Engineer: The target is an N-acetyltransferase from Betaproteobacteria bacterium: MNSSWELDIEFASLNDCDAIAELHARSWKEAYRGMLSDHYLDYKVDDDRLQTWRSRFAKPKYNQKVICARKSQEIVAFACAFFCDDDEHGTFIDNLHVAAECRNQGLGAVLVRRVINMSIEQYEESRVFLWVLASNQSAISFYERIGGTRIEEAYWTPPDGGNYLKYRYVWNRLQNGKK

The starting minibinder is: MELTEEEEEFYNLLKALGFTNEEEIDALMEYYRKYGKDDYAAFLFAAIDFFFYLKENGISASKSSISRFFKQ

The predicted pose of the binder on its target:
Amino acid sequence: MNSSWELDIEFASLNDCDAIAELHARSWKEAYRGMLSDHYLDYKVDDDRLQTWRSRFAKPKYNQKVICARKSQEIVAFACAFFCDDDEHGTFIDNLHVAAECRNQGLGAVLVRRVINMSIEQYEESRVFLWVLASNQSAISFYERIGGTRIEEAYWTPPDGGNYLKYRYVWNRLQNGKK
Amino acid sequence: MELTEEEEEFYNLLKALGFTNEEEIDALMEYYRKYGKDDYAAFLFAAIDFFFYLKENGISASKSSISRFFKQ
């Protein structure tokens, strides 16, 4: 493939830690304004995401993988997944973020599909899920457009100390024939 | 060329993935229009699978490989 303006999809390494943390924090400030507390987003999120990612790279879980999309050596999107993390729902996508300047180009779908294919091919697990805030209609519309199905609600207590309704979205929920 | 929102998304995905040959991009857009409109999610995922297939095997798209892949 020609590499000019091309998307490189690679596993993250330790050298990517700070770039991922910065993108994560920036994405939360942009996407969760009006959903998470302003105090957290304005004063806490940068350091909190940096500490979270440094911990994840220093002591990764066995089933943890971080996949990055790069343009011109710059990380423009990433997904953090925990393979076979839930006995009932399979592989968990914990984070999925695309830089604002690269949105609406299908990069989120690329990362979701990459996780699904890795889950099937390497872990024999076709079920993949994530959680999305109920108030995040943009993300909900996106997940539904790429075939995700809402099956459950629960509550999330993020680092701002609030308590927010979230939905579980799944792909391939019917693999074991229970329906 | 006038594109629907889904067609524009697909076109932008192809460009972001690095498809630069406009004849091949047009062929992929044509197959999307013929076969992908009934199930956008499934077709989008099939196109992403084709991208990774080409990348993993170090091959370029061709009209025959595109037709074969997206018809089955």

Analyst: All structures and binding effects here are computed predictions, with no experimental measurement behind them.

Engineer: How does F45L/I48V/F51Y/F52P, in the binder's third helix, fare?

Analyst: It scores far below the starting design, with no reliable placement on the target. Originally, binder F45, I48 and F52 cover a largely helical target surface that includes V110, R113 and I146. Smaller side chains may cover it poorly and proline may distort the helix, but these effects cannot be separated.

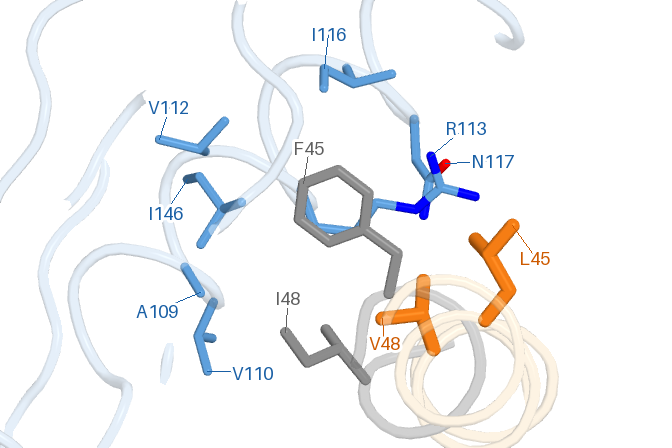
F45L and I48V are overlaid on the earlier pose near target V110, R113 and I146, with old side chains gray, new ones orange and target residues blue. Dashes in these pictures mark polar contacts in a single prediction; only those that persist from model to model count as bonds in the text.

Engineer: What about L17R/G18L/F45L/F51Q?

Analyst: It comes out far behind the start in the prediction, again without a dependable pose. Binder L17 and F51 originally graze target L7, and both become polar. That could hurt, as could shrinking binder F45 or replacing a flexible loop glycine.

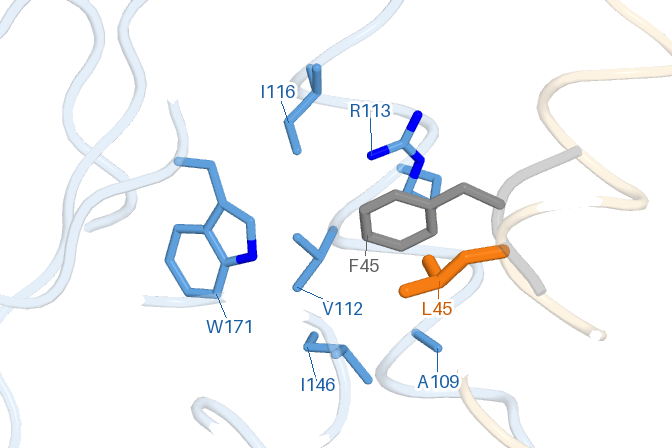
F45L is shown with target R113, I116, I146 and W171.

Engineer: And E9H/A41Y/F52M/L54Y?

Analyst: The modelled interface deteriorates sharply, leaving the pose uncertain and the start as the running best. Binder E9 had a salt bridge to target R145, and the small A41 sat against target I146. Removing the charge or crowding that spot with tyrosine may contribute.

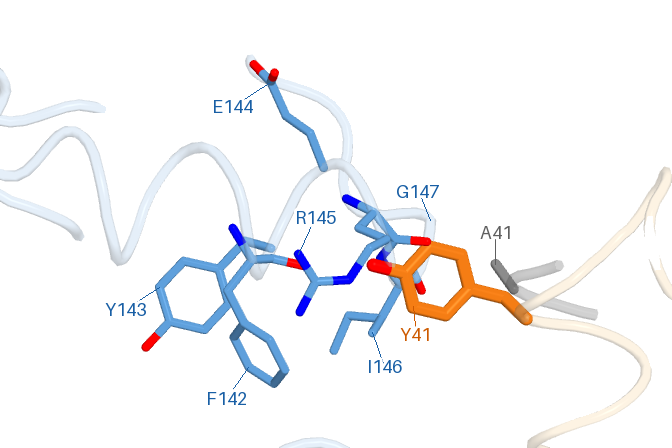
A41Y is overlaid on the earlier pose beside target R145 and I146.

Engineer: What does T20K/L44I/F51W do?

Analyst: It scores above the start and becomes the running best. Binder K20, at a loop position that had no lasting contact, forms a salt bridge with target E6. Where F51 only grazed target L7, the larger W51 ring lies against target W5, L7 and I9. Binder I44 touches target A109 less than leucine did. The added contacts plausibly outweigh that loss, though no change is isolated.

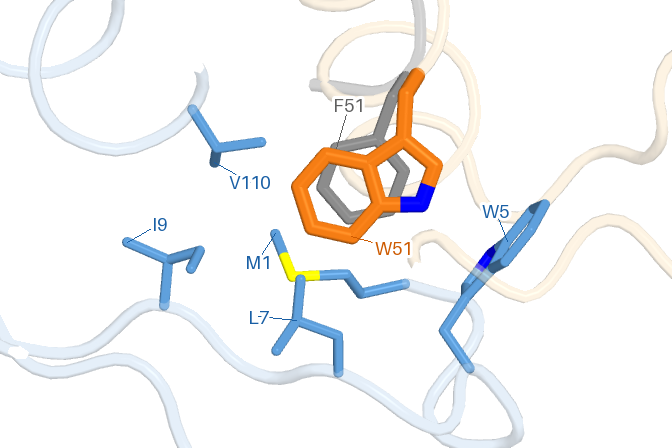
F51W is shown with target W5, L7 and I9.

Engineer: How about A16I/L17R/F45W?

Analyst: This design falls far behind the running best in the prediction. Binder I16 adds target L107 and R17 meets target V110, but W45 trades target I116 and W171 for A109 and V112. Binder F19 and W51 also lose target W5 and L7, respectively. The bigger ring or the new charge may disturb the fit.

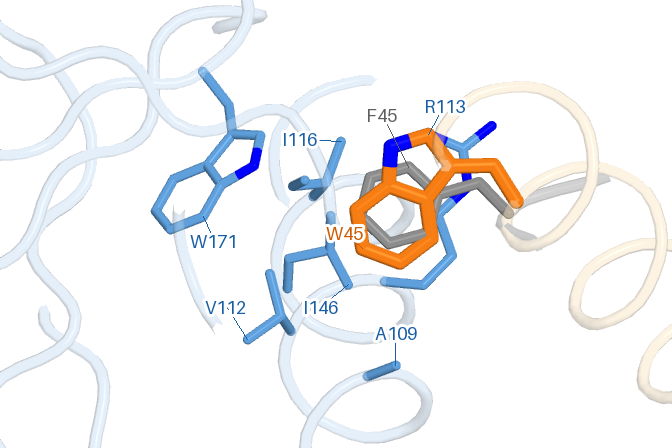
F45W is shown with target A109, V112, I116 and W171.

Engineer: And L13F/A16T/F52Q?

Analyst: It scores about level, so the running best stays. Binder F13 adds target V110, while T16 hydrogen-bonds to target Q105 and reaches L107. However, Q52 gives up phenylalanine's packing against target I9, V110 and R114, and binder K20 loses its salt bridge. Gains and losses may cancel.

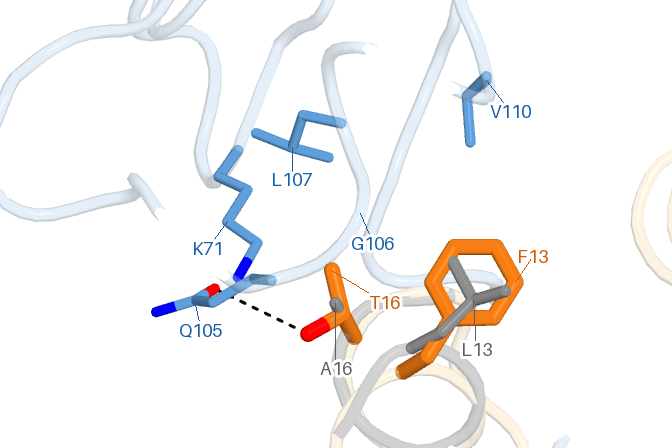
A16T and L13F are shown with target Q105, G106, L107 and V110.

Engineer: What happens with A27L alone?

Analyst: It comes out ahead in the prediction and is kept. Neither residue at this position in the binder's second helix holds a contact with the target, so contacts don't explain the gain. Leucine might support the binder's own fold.

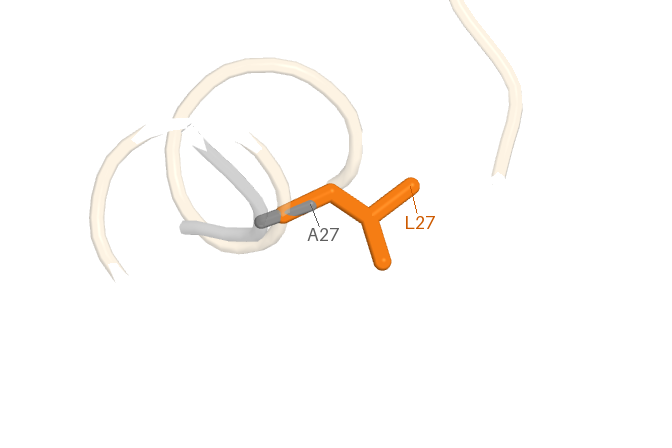
A27L is shown with no target residue close enough to draw.

Engineer: What about A16I/S67N?

Analyst: The modelled interface improves, and both changes carry forward. In the binder's first helix, I16 keeps alanine's contact with target Q105 and extends to the hydrophobic L107. Binder K55 also settles against target D8. Position 67 makes no lasting contact, so isoleucine is the likelier contributor, though that is an inference.

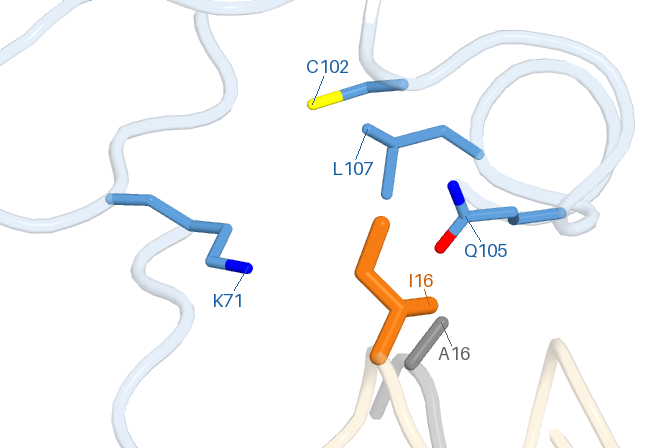
A16I is shown with target K71, Q105 and L107.

Engineer: And L17F, next door?

Analyst: It scores below the running best. Leucine lightly brushed target W5, L7 and V110, whereas phenylalanine rests on V110 alone. Binder F19 loses target W5, and K55 its packing against target D8, suggesting that the ring unsettles the fit.

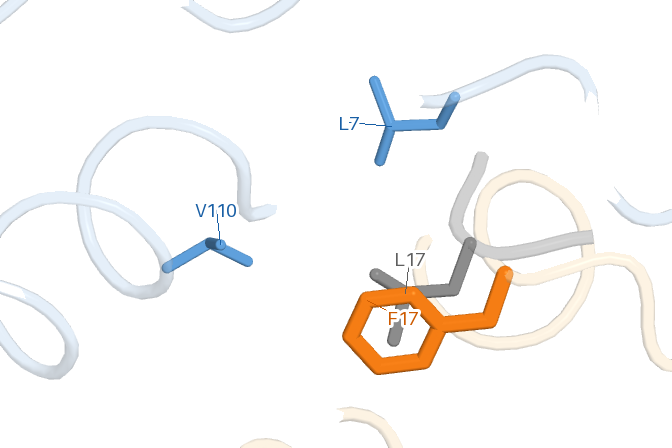
L17F is shown with target L7 and V110.

Engineer: How does N21D fare?

Analyst: The prediction is essentially unchanged, and the change is not kept. This binder loop position engages the target with neither amide nor acid.

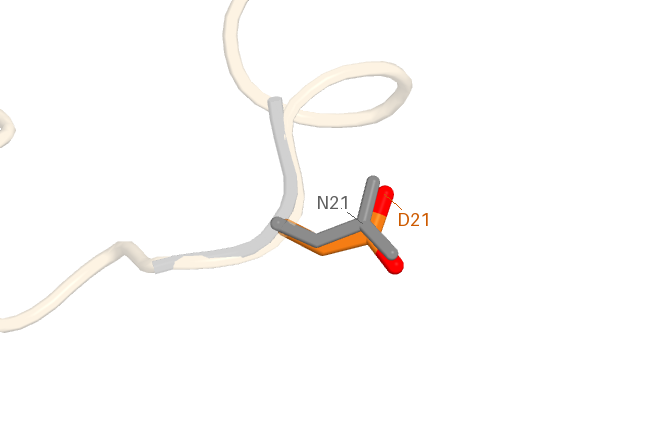
N21D is shown without any nearby target residue.

Engineer: What about A41L/F45Y/I59L?

Analyst: It comes out behind in the prediction. Binder L41 and L59 preserve the earlier contacts. Y45 hydrogen-bonds to the backbone of target I146 but loses packing against I116, I146 and W171, while binder Y40 loses target R145. A hydroxyl may suit this hydrophobic patch poorly.

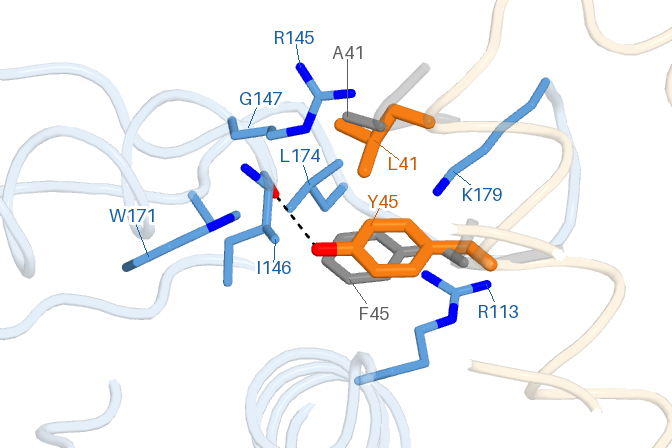
F45Y and A41L are shown with target R113, R145, I146 and W171.

Engineer: And E9Q/F45M/I59A?

Analyst: The modelled interface deteriorates. Binder Q9 still meets target R145, but a hydrogen bond replaces the salt bridge. M45 misses target I116 and W171, A59 loses the backbone hydrogen bond to target W5, and binder E56 loses its salt bridge to target R114. Any of these could matter.

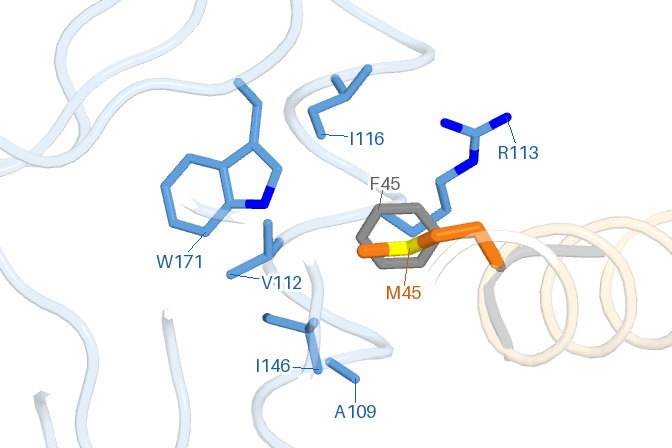
F45M is shown with target R113, I116, I146 and W171.

Engineer: What does E30K do?

Analyst: It scores on a par with the running best, which stays. The charge reversal lies in the binder's second helix, where neither side chain has a consistent target partner.

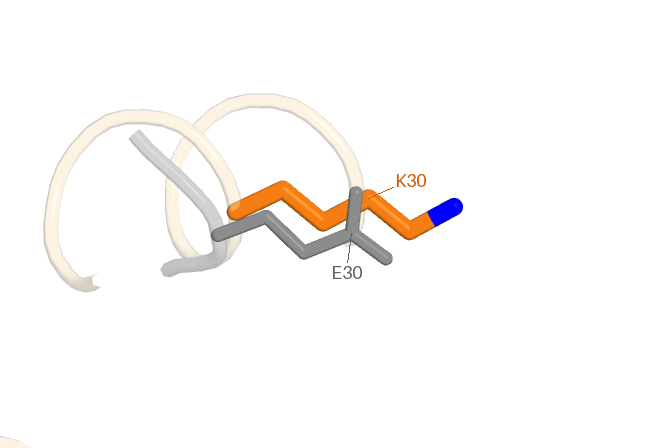
E30K is shown with no target residue in drawing range.

Engineer: How about L13N?

Analyst: It scores far below the running best. Binder L13 lies against target G106, which asparagine hardly reaches. Glycine has no side chain, so a sizeable nonpolar partner may cover its backbone best. That would also fit phenylalanine keeping this contact earlier.

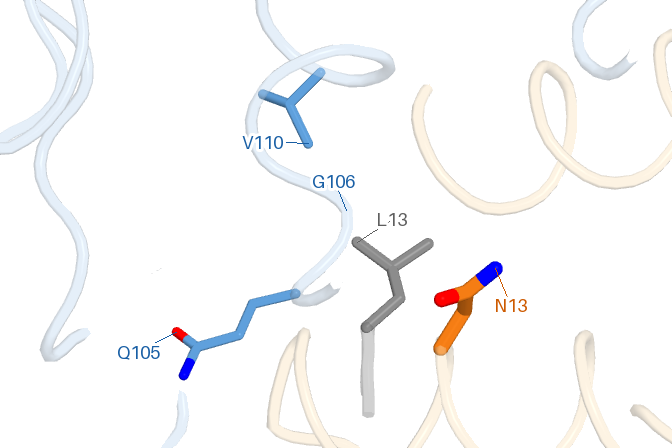
L13N is shown with target Q105, G106 and V110.

Engineer: What happens with E6D/L17V/D38K/S60K?

Analyst: It comes out ahead in the prediction and becomes the running best. Where binder L17 made glancing contacts, V17 nestles against target L7 and forms backbone-to-backbone hydrogen bonds with target E6 and L7. Compact valine may let the chains approach. Binder E9, L13 and I16 gain target N104, Q105 and K71, respectively. There are losses too: binder D6 lacks glutamate's salt bridge to target R145, and F52 leaves target I9. Neither new lysine holds a target contact, and no single change can take the credit.

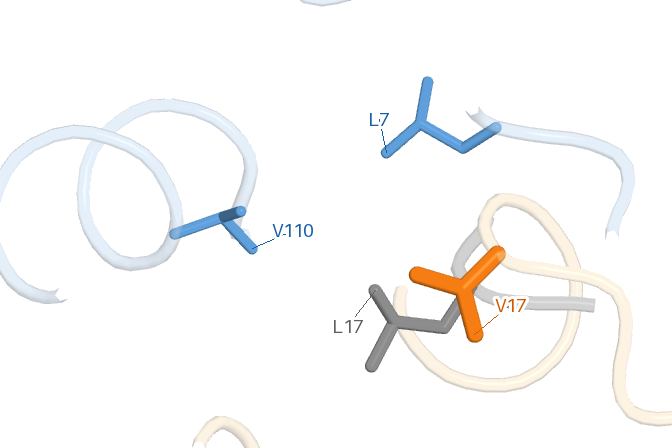
L17V is shown with target L7 and V110.

Engineer: And K20R/L54F?

Analyst: The modelled interface deteriorates greatly. Binder R20 stays positive but exchanges the salt bridge with target E6 for a hydrogen bond to the backbone of target W5. F54 loses leucine's contact with that tryptophan, and the first helix's new contacts with target N104, Q105 and K71 disappear. Side-chain shape seems to matter along this target loop.

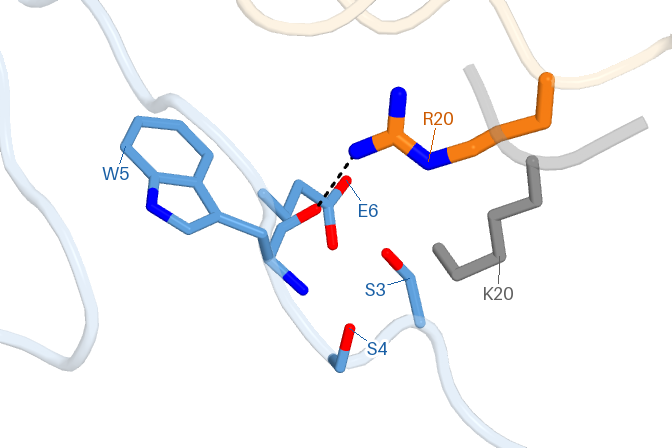
K20R is shown with target W5 and E6.

Engineer: What about Y32I?

Analyst: It lands far behind in the prediction. Binder Y32, in the second helix, only skims target R145, and losing that hardly explains such a drop. Binder E9, I16 and F52 also lose target N104, K71 and R113, respectively, so tyrosine may help position the helices.

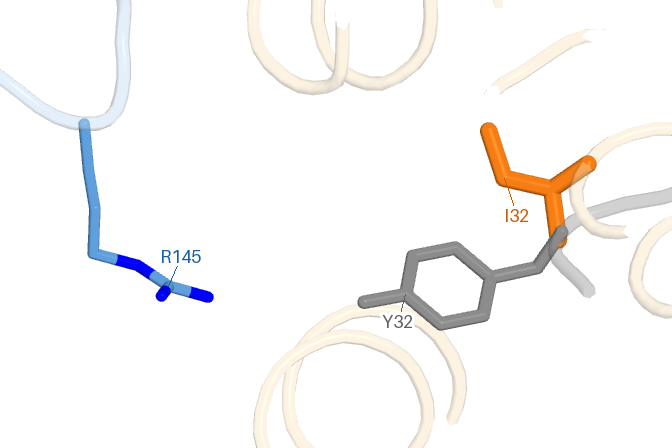
Y32I is shown with target R145.

Engineer: How does Y40A/D49K/L54I/E56I fare?

Analyst: It scores far below the running best and has no trustworthy pose. Binder D49 and E56 had salt bridges to target R113 and R114, while Y40 and L54 leaned on target R145 and W5. Removing both acids and placing lysine near arginines is probably unfavorable, though lost packing could also contribute.

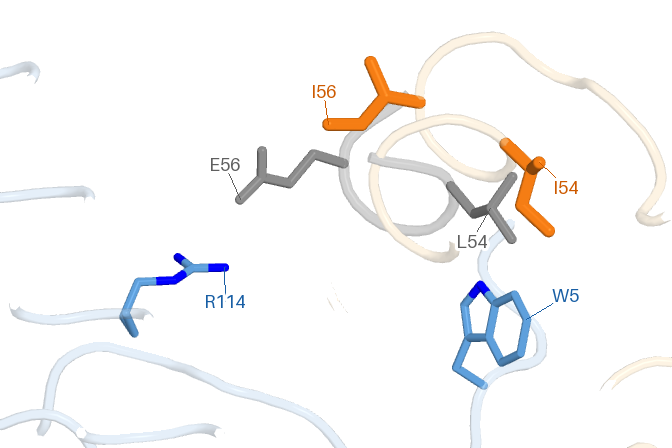
E56I and L54I are overlaid on the earlier pose near target W5 and R114.

Engineer: Which design is best overall?

Analyst: The one carrying E6D/A16I/L17V/T20K/A27L/D38K/L44I/F51W/S60K/S67N. It scores far above the start, with a confidently predicted interface. Its sequence is: MELTEDEEEFYNLLKIVGFKNEEEIDLLMEYYRKYGKKDYAAFIFAAIDFWFYLKENGIKASKSSINRFFKQ

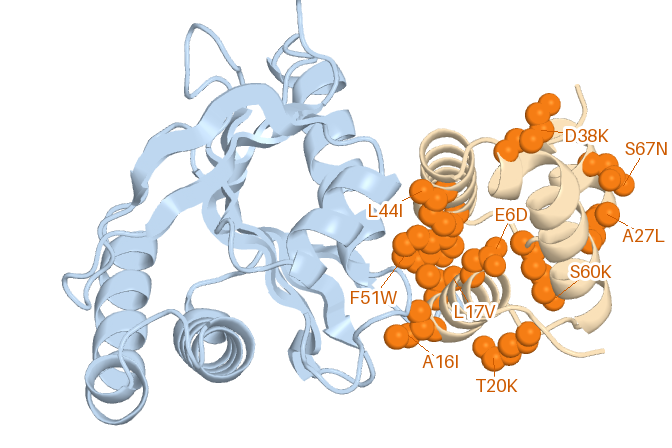
The final complex shows the target in pale blue and the binder in pale orange, with side chains that differ from the start as orange spheres.

Engineer: What does this target want from a binder?

Analyst: The predictions favor a hydrophobic face on the binder's third helix, with F45 against target R113, I116 and I146, a small A41 nearby, and I48 and F52 over target V110. Acids border that face, with binder E9, D49 and E56 pairing with target R145, R113 and R114, respectively.

Along the target's W5 to I9 stretch, they favor a broad ring at binder position 51, a compact V17, nonpolar F19 and L54, and lysines at 20 and 55 for target E6 and D8. Hydrophobic binder L13 and I16 cover target G106 and L107. Binder L27 and Y32 are favored despite little direct contact.

The clearest binder changes to avoid are L13N, Y32I and L17F, each made alone. Every design replacing binder F45 also falls behind in the prediction, as do those removing the acids at 9, 49 or 56, though always alongside other changes.